# Reading a nanobody interface, mutation by mutation

The target is a Bifidobacterium MmyB-like transcription regulator ligand binding domain-containing protein, possibly just one domain of it: MEFQPMIHPRIHRTHPDIDQQDILEVWRNALVSAPVINSQGSRKVWLTLGFDGQGRLMELASVNDDARLWMVFHAMTPPSRKTLREFLTRGRD

The starting binder is a nanobody (VHH): QVQLQESGGGLVQPGGSLRLSCAASGDISSAVAMGWYRQSPGKQRELVATITRGGSTYHVYSVKGRFTISRENAKNAWYLQMNSLKPEDTGVYYCHAYLVTGEESWGQGTQVTVSS

Computed backbone of the complex, before any changes:
């Protein structure tokens, strides 16, 4: 991705083993990103999978209110089974 | 249980090309991502390129435009086409699969040497 996202500071407080630099590595090395199908429809959320600099596969969740302003509000490693399954399903032939 | 086997490494002159192949055995249908890593002497193993089941690809900046990851739909195989090789590309190349279970599979590695 061309621009660095804003990273919500609560991520590190909630996940002390995930630093801002880890999230930026995932963002730069993103394998796949896709919008989440949301039945409530209040806000478009994007899920991202990628590897951080420690070799951990990580999921990110982000929003973009404008094409140039990204906010990462969730990060988790390893990714949840739900997220892994979501990208496996989307990758089906 | 997924097992991976690399092939195609070797010695090549700078500016040359090599094509690495990874053959998977077992049930690869649960792989979320397939890829290539490399380990240069004295360095940690690093990501080179990845491909998803849907065909989305990612290449690290140091190889972008020179290396291309691809996947063969009819076979449990993926490839790394390496063009315009440089001495800094020298290392052991490992194929890799990340499964939906969270498990990772690694090949044993194939040596690539780019020597002037």
């Amino acid at each position: 991705m061309e621009f660095q996202p804003m990273i919500h500071p609560r991520i590190h407080r909630t996940h002390p083993d995930i630093d801002q630099q880890d999230i930026l590595e995932v963002w730069r090395n993103a394998l796949v990103s896709a919008p989440v199908i949301n039945s409530q429809g209040s806000r478009k959320v994007w899920l991202t999978l990628g590897f951080d600099g420690q070799g951990r596969l990580m999921e990110l969740a982000s929003v973009n209110d404008d094409a140039r302003l990204w906010m990462v509000f969730h990060a988790m490693t390893p990714p949840s089974r739900k997220t892994l399954r979501e990208f496996l399903t989307r990758g089906r032939d | 249980q997924v097992q991976l086997q690399e092939s195609g490494g070797g010695l090549v002159q700078p500016g040359g090309s090599l094509r690495l192949s990874c053959a998977a055995s077992g049930d690869i249908s649960s792989a979320v991502a397939m890829g290539w890593y490399r380990q240069s002497p004295g360095k940690q193993r690093e990501l080179v390129a990845t491909i998803t089941r849907g065909g989305s690809t990612y290449h690290v900046y140091s190889v972008k435009g020179r290396f291309t990851i691809s996947r063969e739909n009819a076979k449990n195989a993926w490839y790394l086409q390496m063009n315009s090789l440089k001495p800094e590309d020298t290392g052991v190349y490992y194929c890799h699969a990340y499964l939906v279970t969270g498990e990772e599979s690694w090949g044993q590695g194939t040596q690539v040497t780019v020597s002037s």

The site combines target strand residues L31, V32, F51 and L57, helix residues including N29, L84, R85, L88, R90 and G91, and loop prolines P78 and P79. Numbering is sequential along each chain, without an antibody scheme. All structures and binding effects here are computed predictions, not experimental measurements. The starting nanobody, our first running best, cannot be placed reliably on the target.

## 1. What do G54D and S56T do in CDR2?

This variant ranks lower than the start. It adds a negative charge and a branched side chain, but neither design docks convincingly, so contacts cannot say why.

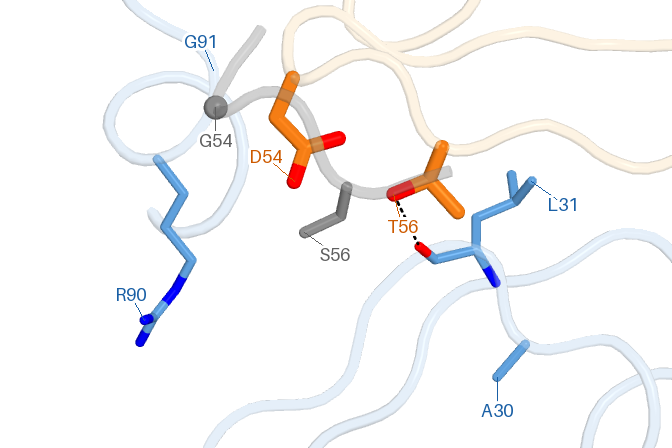
S56T and G54D near target A30, L31, R90 and G91, with old side chains gray, new ones orange and target residues blue. The close-ups each come from a single predicted structure, whose polar contacts are dashed; only those that persist from model to model count as bonds in the text.

## 2. How about T50V in CDR2 with Y98R in CDR3?

The pair is predicted to bind worse. A hydroxyl gives way to a methyl and an aromatic ring to a positive charge, while the pose stays uncertain.

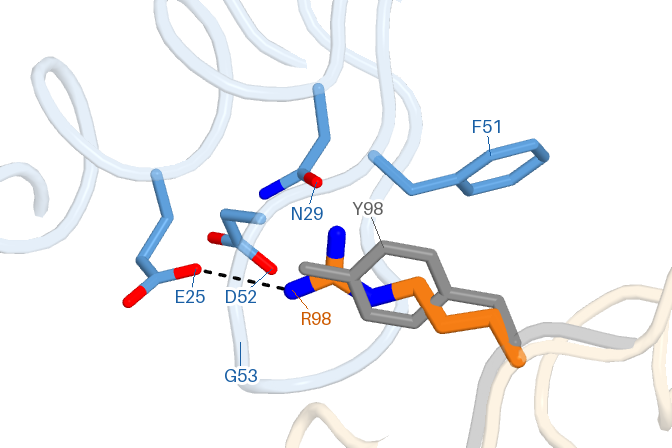
Y98R with target E25, N29, F51 and D52, the old binder overlaid on the new pose.

## 3. What happens with Y98L and L99V in CDR3?

The result is a poorer predicted binder. Both side chains shrink, and again there is no dependable interface to interpret.

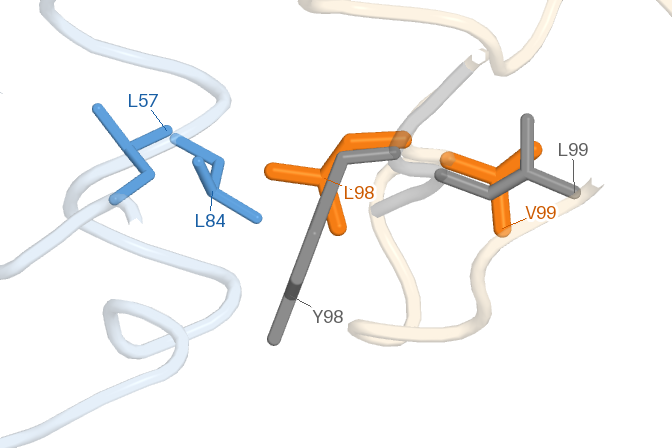
Y98L and L99V with target L57 and L84, the old binder overlaid on the new pose.

## 4. And Y98F on its own?

Y98F ranks lower. Only the tyrosine hydroxyl is removed, but without a settled pose its role is unknown. The start remains the running best.

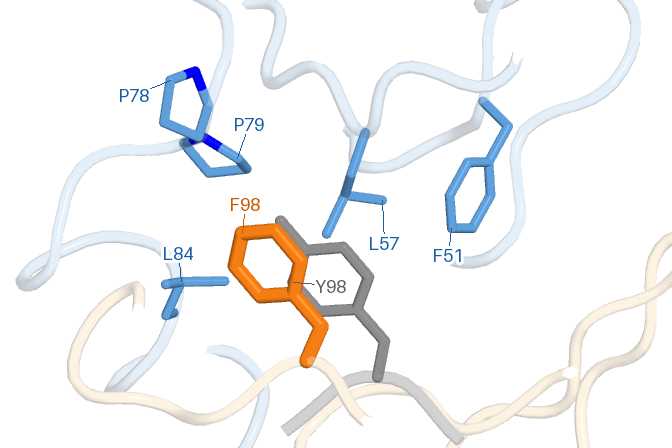
Y98F with target F51, L57, P78, P79 and L84.

## 5. What does G102N do in CDR3?

The variant is predicted to bind better and becomes the running best. A credible pose now emerges, with binder N102 resting against target P78 and hydrogen-bonding to the backbone of P79. Glycine has no side chain to offer; asparagine's amide can donate to a backbone carbonyl, which plausibly anchors the loop.

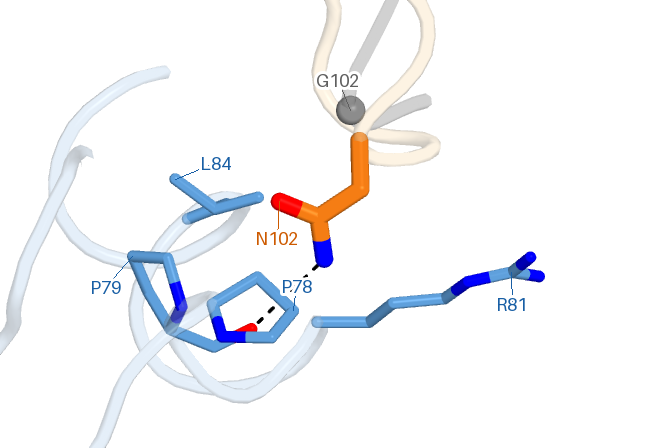
G102N with target P78, P79, R81 and L84.

## 6. What does G54D do alone?

Predicted binding weakens. Binder G54 makes a backbone-to-backbone hydrogen bond with target G91, and with aspartate the pose becomes unreliable. Glycine may allow a close approach that aspartate disturbs in this setting.

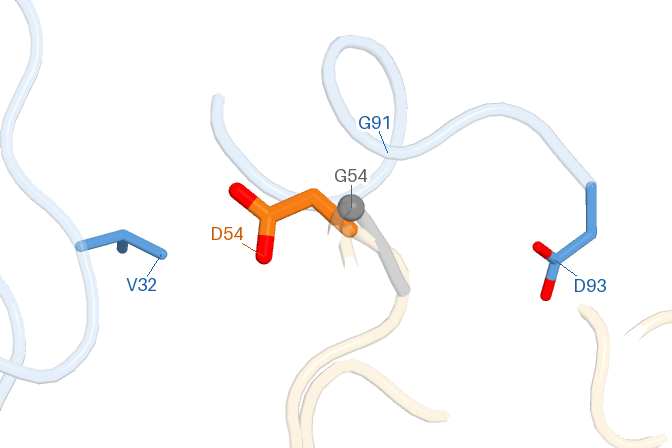
G54D with target V32, G91 and D93.

## 7. What if Y98W accompanies G54D?

The modelled interface deteriorates. Binder D54 only grazes target V32, G91 and R92, with the backbone bond gone, and binder R53 loses target L88. W98 lies against target L57 just as tyrosine does, apparently offering little compensation.

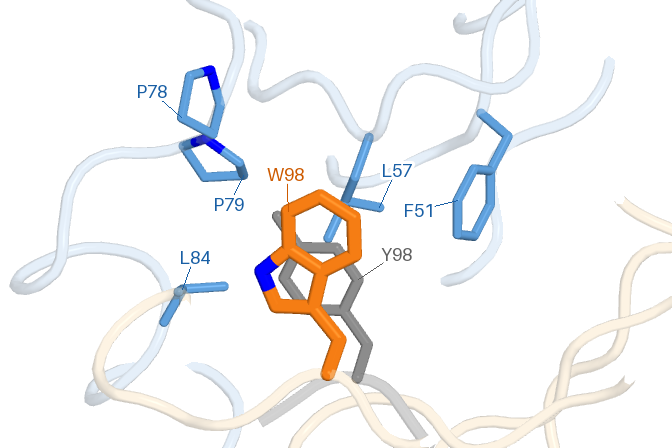
Y98W with target F51, L57, P78, P79 and L84.

## 8. What about A33V in CDR1 with G54R?

The ranking is about the same, so neither mutation is kept. Binder V33 reaches target L31 and F51, where alanine has no steady contact. R54 trades glycine's bond to target G91 for one to the R90 backbone, while still touching G91. Gains and losses may cancel.

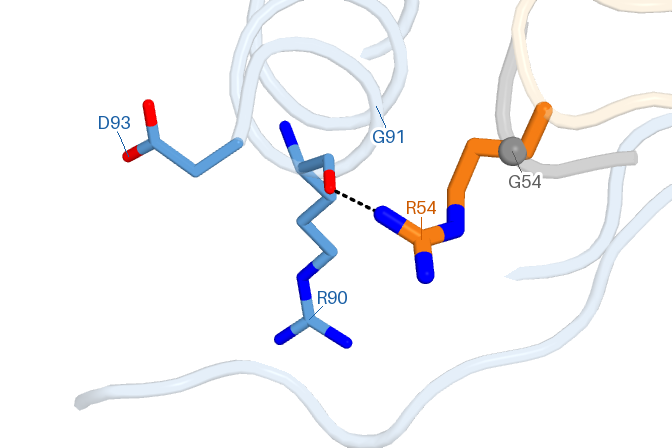
G54R with target R90, G91 and D93.

## 9. How do V32T in CDR1 and R53L in CDR2 fare?

Together they rank far lower. In the running best, binder V32 sits against target L84 and L88, and R53 against L88 and G91; the variant has no trustworthy pose. A hydroxyl among leucines could be costly, as could losing arginine's reach, but the pair cannot separate these effects.

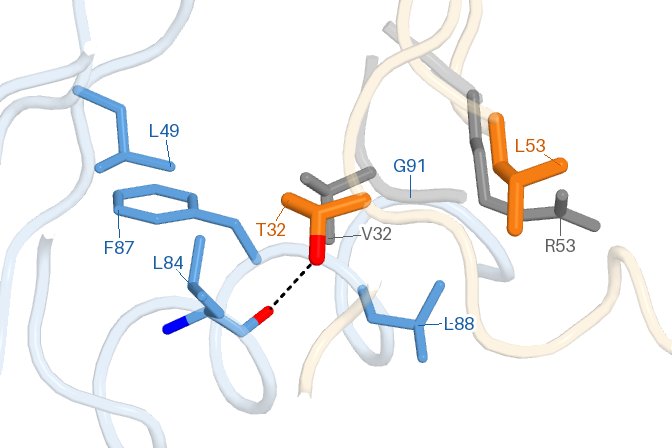
V32T and R53L with target L49, L84, F87, L88 and G91.

## 10. What follows from A31S in CDR1 with Y98L?

This variant is predicted to bind much more weakly, and its placement becomes uncertain. Beforehand, binder A31 only brushes target L88, while Y98 leans on target L57. Leucine may fill the ring's space poorly, though serine could share the blame.

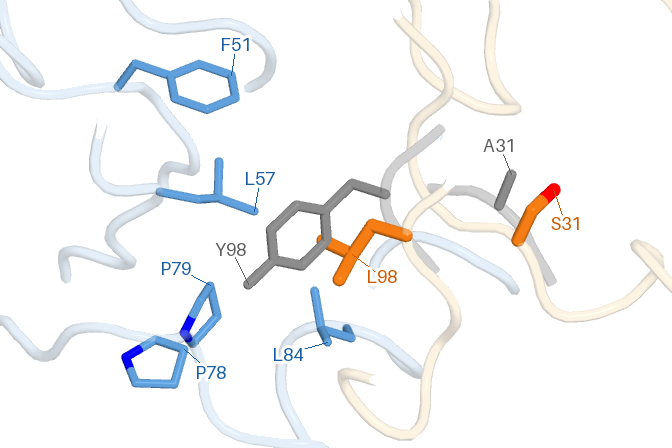
Y98L and A31S with target F51, L57, P78, P79 and L84.

## 11. What do A33I in CDR1 and T52I in CDR2 do?

The modelled interface improves greatly, and both mutations join the running best. Binder I33 meets target L57, which alanine does not steadily reach. I52 settles against target V32, where threonine merely skims target L31 and V32. Elsewhere, binder Y58 gains a hydrogen bond to target N29, and binder T50 loses target F51.

Larger nonpolar side chains probably cover the hydrophobic strands more fully, although the credit belongs to the pair.

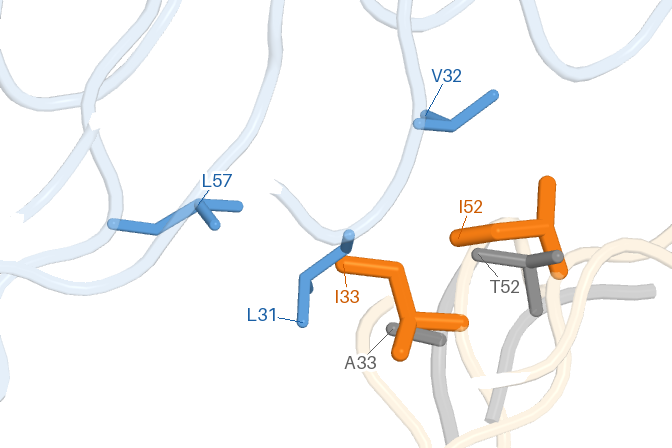
T52I and A33I with target L31, V32 and L57.

## 12. How does CDR3 respond to V100L and N102T?

The variant is a far poorer predicted binder. Binder V100 fits against target L84, R85 and L88; leucine loses L88. T102 gives up the P78 contact and P79 hydrogen bond, only glancing off target P79, R81 and L84. Binder Y58 also loses its bond to target N29. Threonine may be too short to replace the amide, and leucine may be the wrong shape.

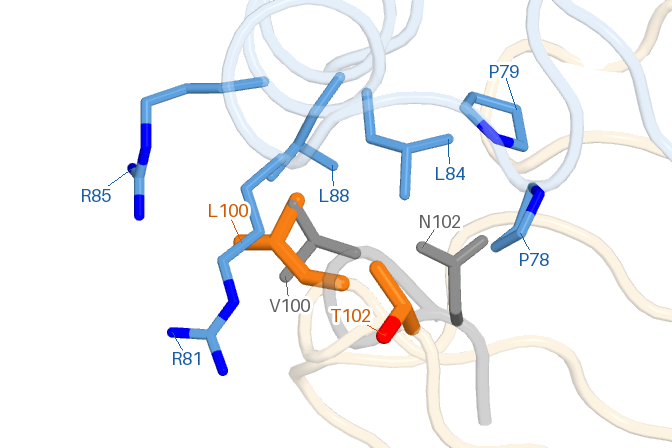
V100L and N102T with target P78, P79, R81, L84, R85 and L88.

## 13. What about R53M with Y98R?

Predicted binding is essentially unchanged, and the running best stands. Binder M53 keeps target L88 and adds G91; R98 keeps target L57 and adds L84. Both have long aliphatic stretches that can lie along leucines.

The binder's S29 backbone gains a hydrogen bond to target R92, while its T50 and I52 pick up target F51 and L31, respectively. However, binder Y58 loses target N29 and L31, perhaps offsetting those gains.

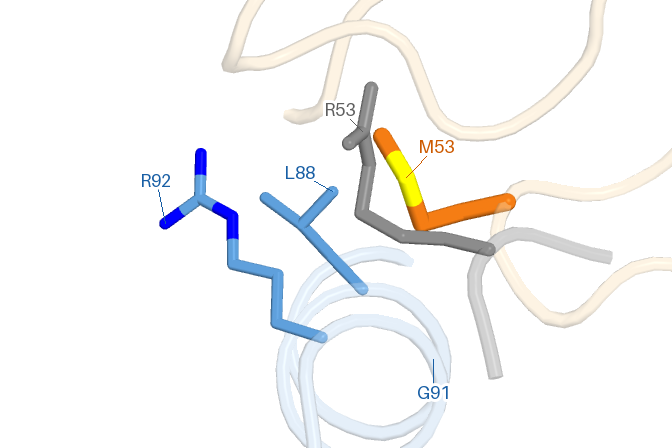
R53M with target L88, G91 and R92.

## 14. What do G54D and Y98W do in the present background?

The pair is now predicted to bind more tightly and is carried forward. Binder W98 spans target F51 and L57, where tyrosine engages only L57. D54 rests against target R90, a plausible neighbour for an acid, though no salt bridge is established.

These same mutations rank lower in variant 7. Since the isoleucines arrived, binder G54 has only a faint contact with target G91, so replacing it may cost less. Neither mutation is tested alone in this background.

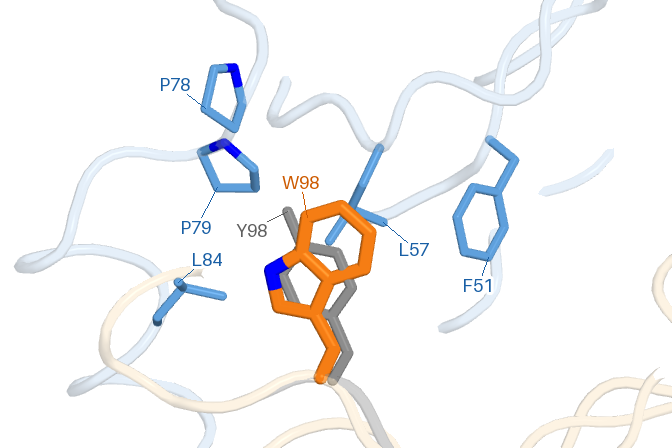
Y98W with target F51, L57, P78, P79 and L84.

## 15. What does S29L do in CDR1?

The ranking hardly moves, and the mutation is not kept. Serine and leucine alike make only marginal contact with target L88, so the extra hydrophobic bulk probably finds little to bury against.

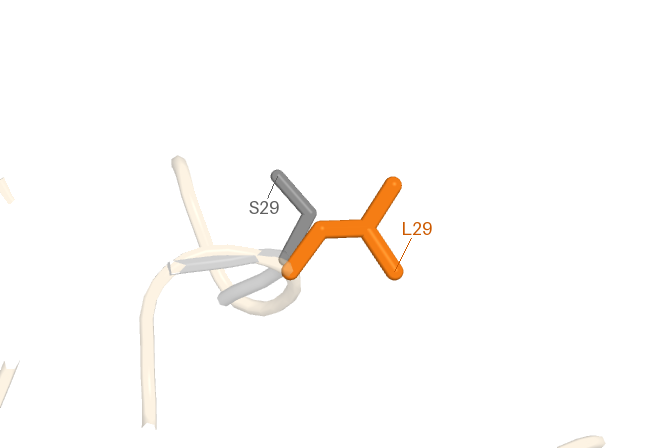
S29L, with no target residue close enough to be drawn.

## 16. And T50S in CDR2 with V100L?

The variant ranks far lower. Without threonine's methyl, binder S50 exchanges a firm contact with target L31 for light ones with L31 and F51. L100 gains target R81 and keeps L84 and R85, but again loses L88. Both variants containing V100L fare badly, which casts suspicion on it without isolating it.

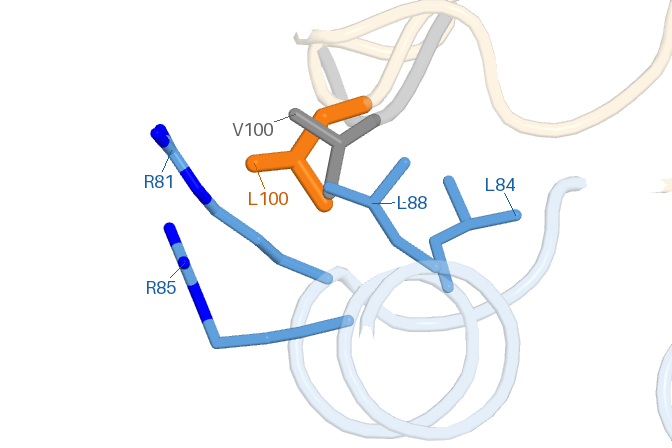
V100L with target R81, L84, R85 and L88.

## What does this target want from a binder?

The overall best is variant 14, carrying A33I, T52I, G54D, Y98W and G102N: QVQLQESGGGLVQPGGSLRLSCAASGDISSAVIMGWYRQSPGKQRELVATIIRDGSTYHVYSVKGRFTISRENAKNAWYLQMNSLKPEDTGVYYCHAWLVTNEESWGQGTQVTVSS

It ranks far higher than the start, with a confidently modelled interface.

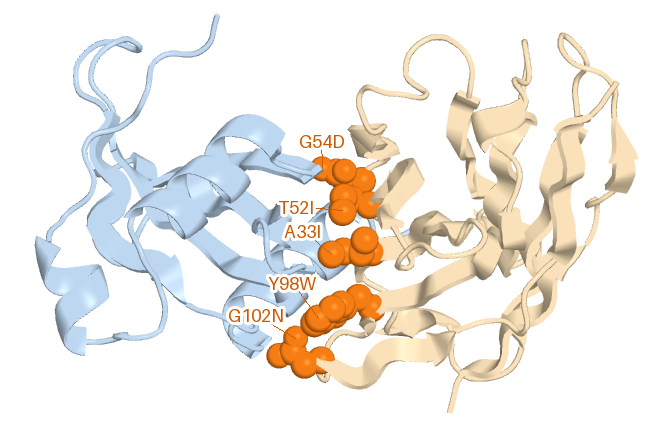
The final complex, with the target pale blue, the binder pale orange and side chains that differ from the start as orange spheres.

The predictions favor nonpolar coverage of the target's strands: binder I33 on L31 and L57, I52 on V32, and W98 on F51 and L57. Binder T50 and framework L47 add contacts to target L31 and F51, respectively, and binder S56 to target V32. Against the target's L84 and L88, they favor compact valines at binder positions 32 and 100, with a long side chain at 53 reaching target L88 and G91.

Polar contacts complete the fit: binder N102 bonds to the target's P79 backbone, and binder Y58 to target N29. Binder D54 beside target R90 is favored only in combination with W98 and the isoleucines.

The predictions discourage the pairs that put leucine at binder 98 or 100, shorten 50 or 102, or make 32 polar while shortening 53, though individual blame remains uncertain. Leucine at binder 29 offers no predicted gain. Above all, they favor judging each mutation in its current background, since the same pair can rank lower in one design and higher in another.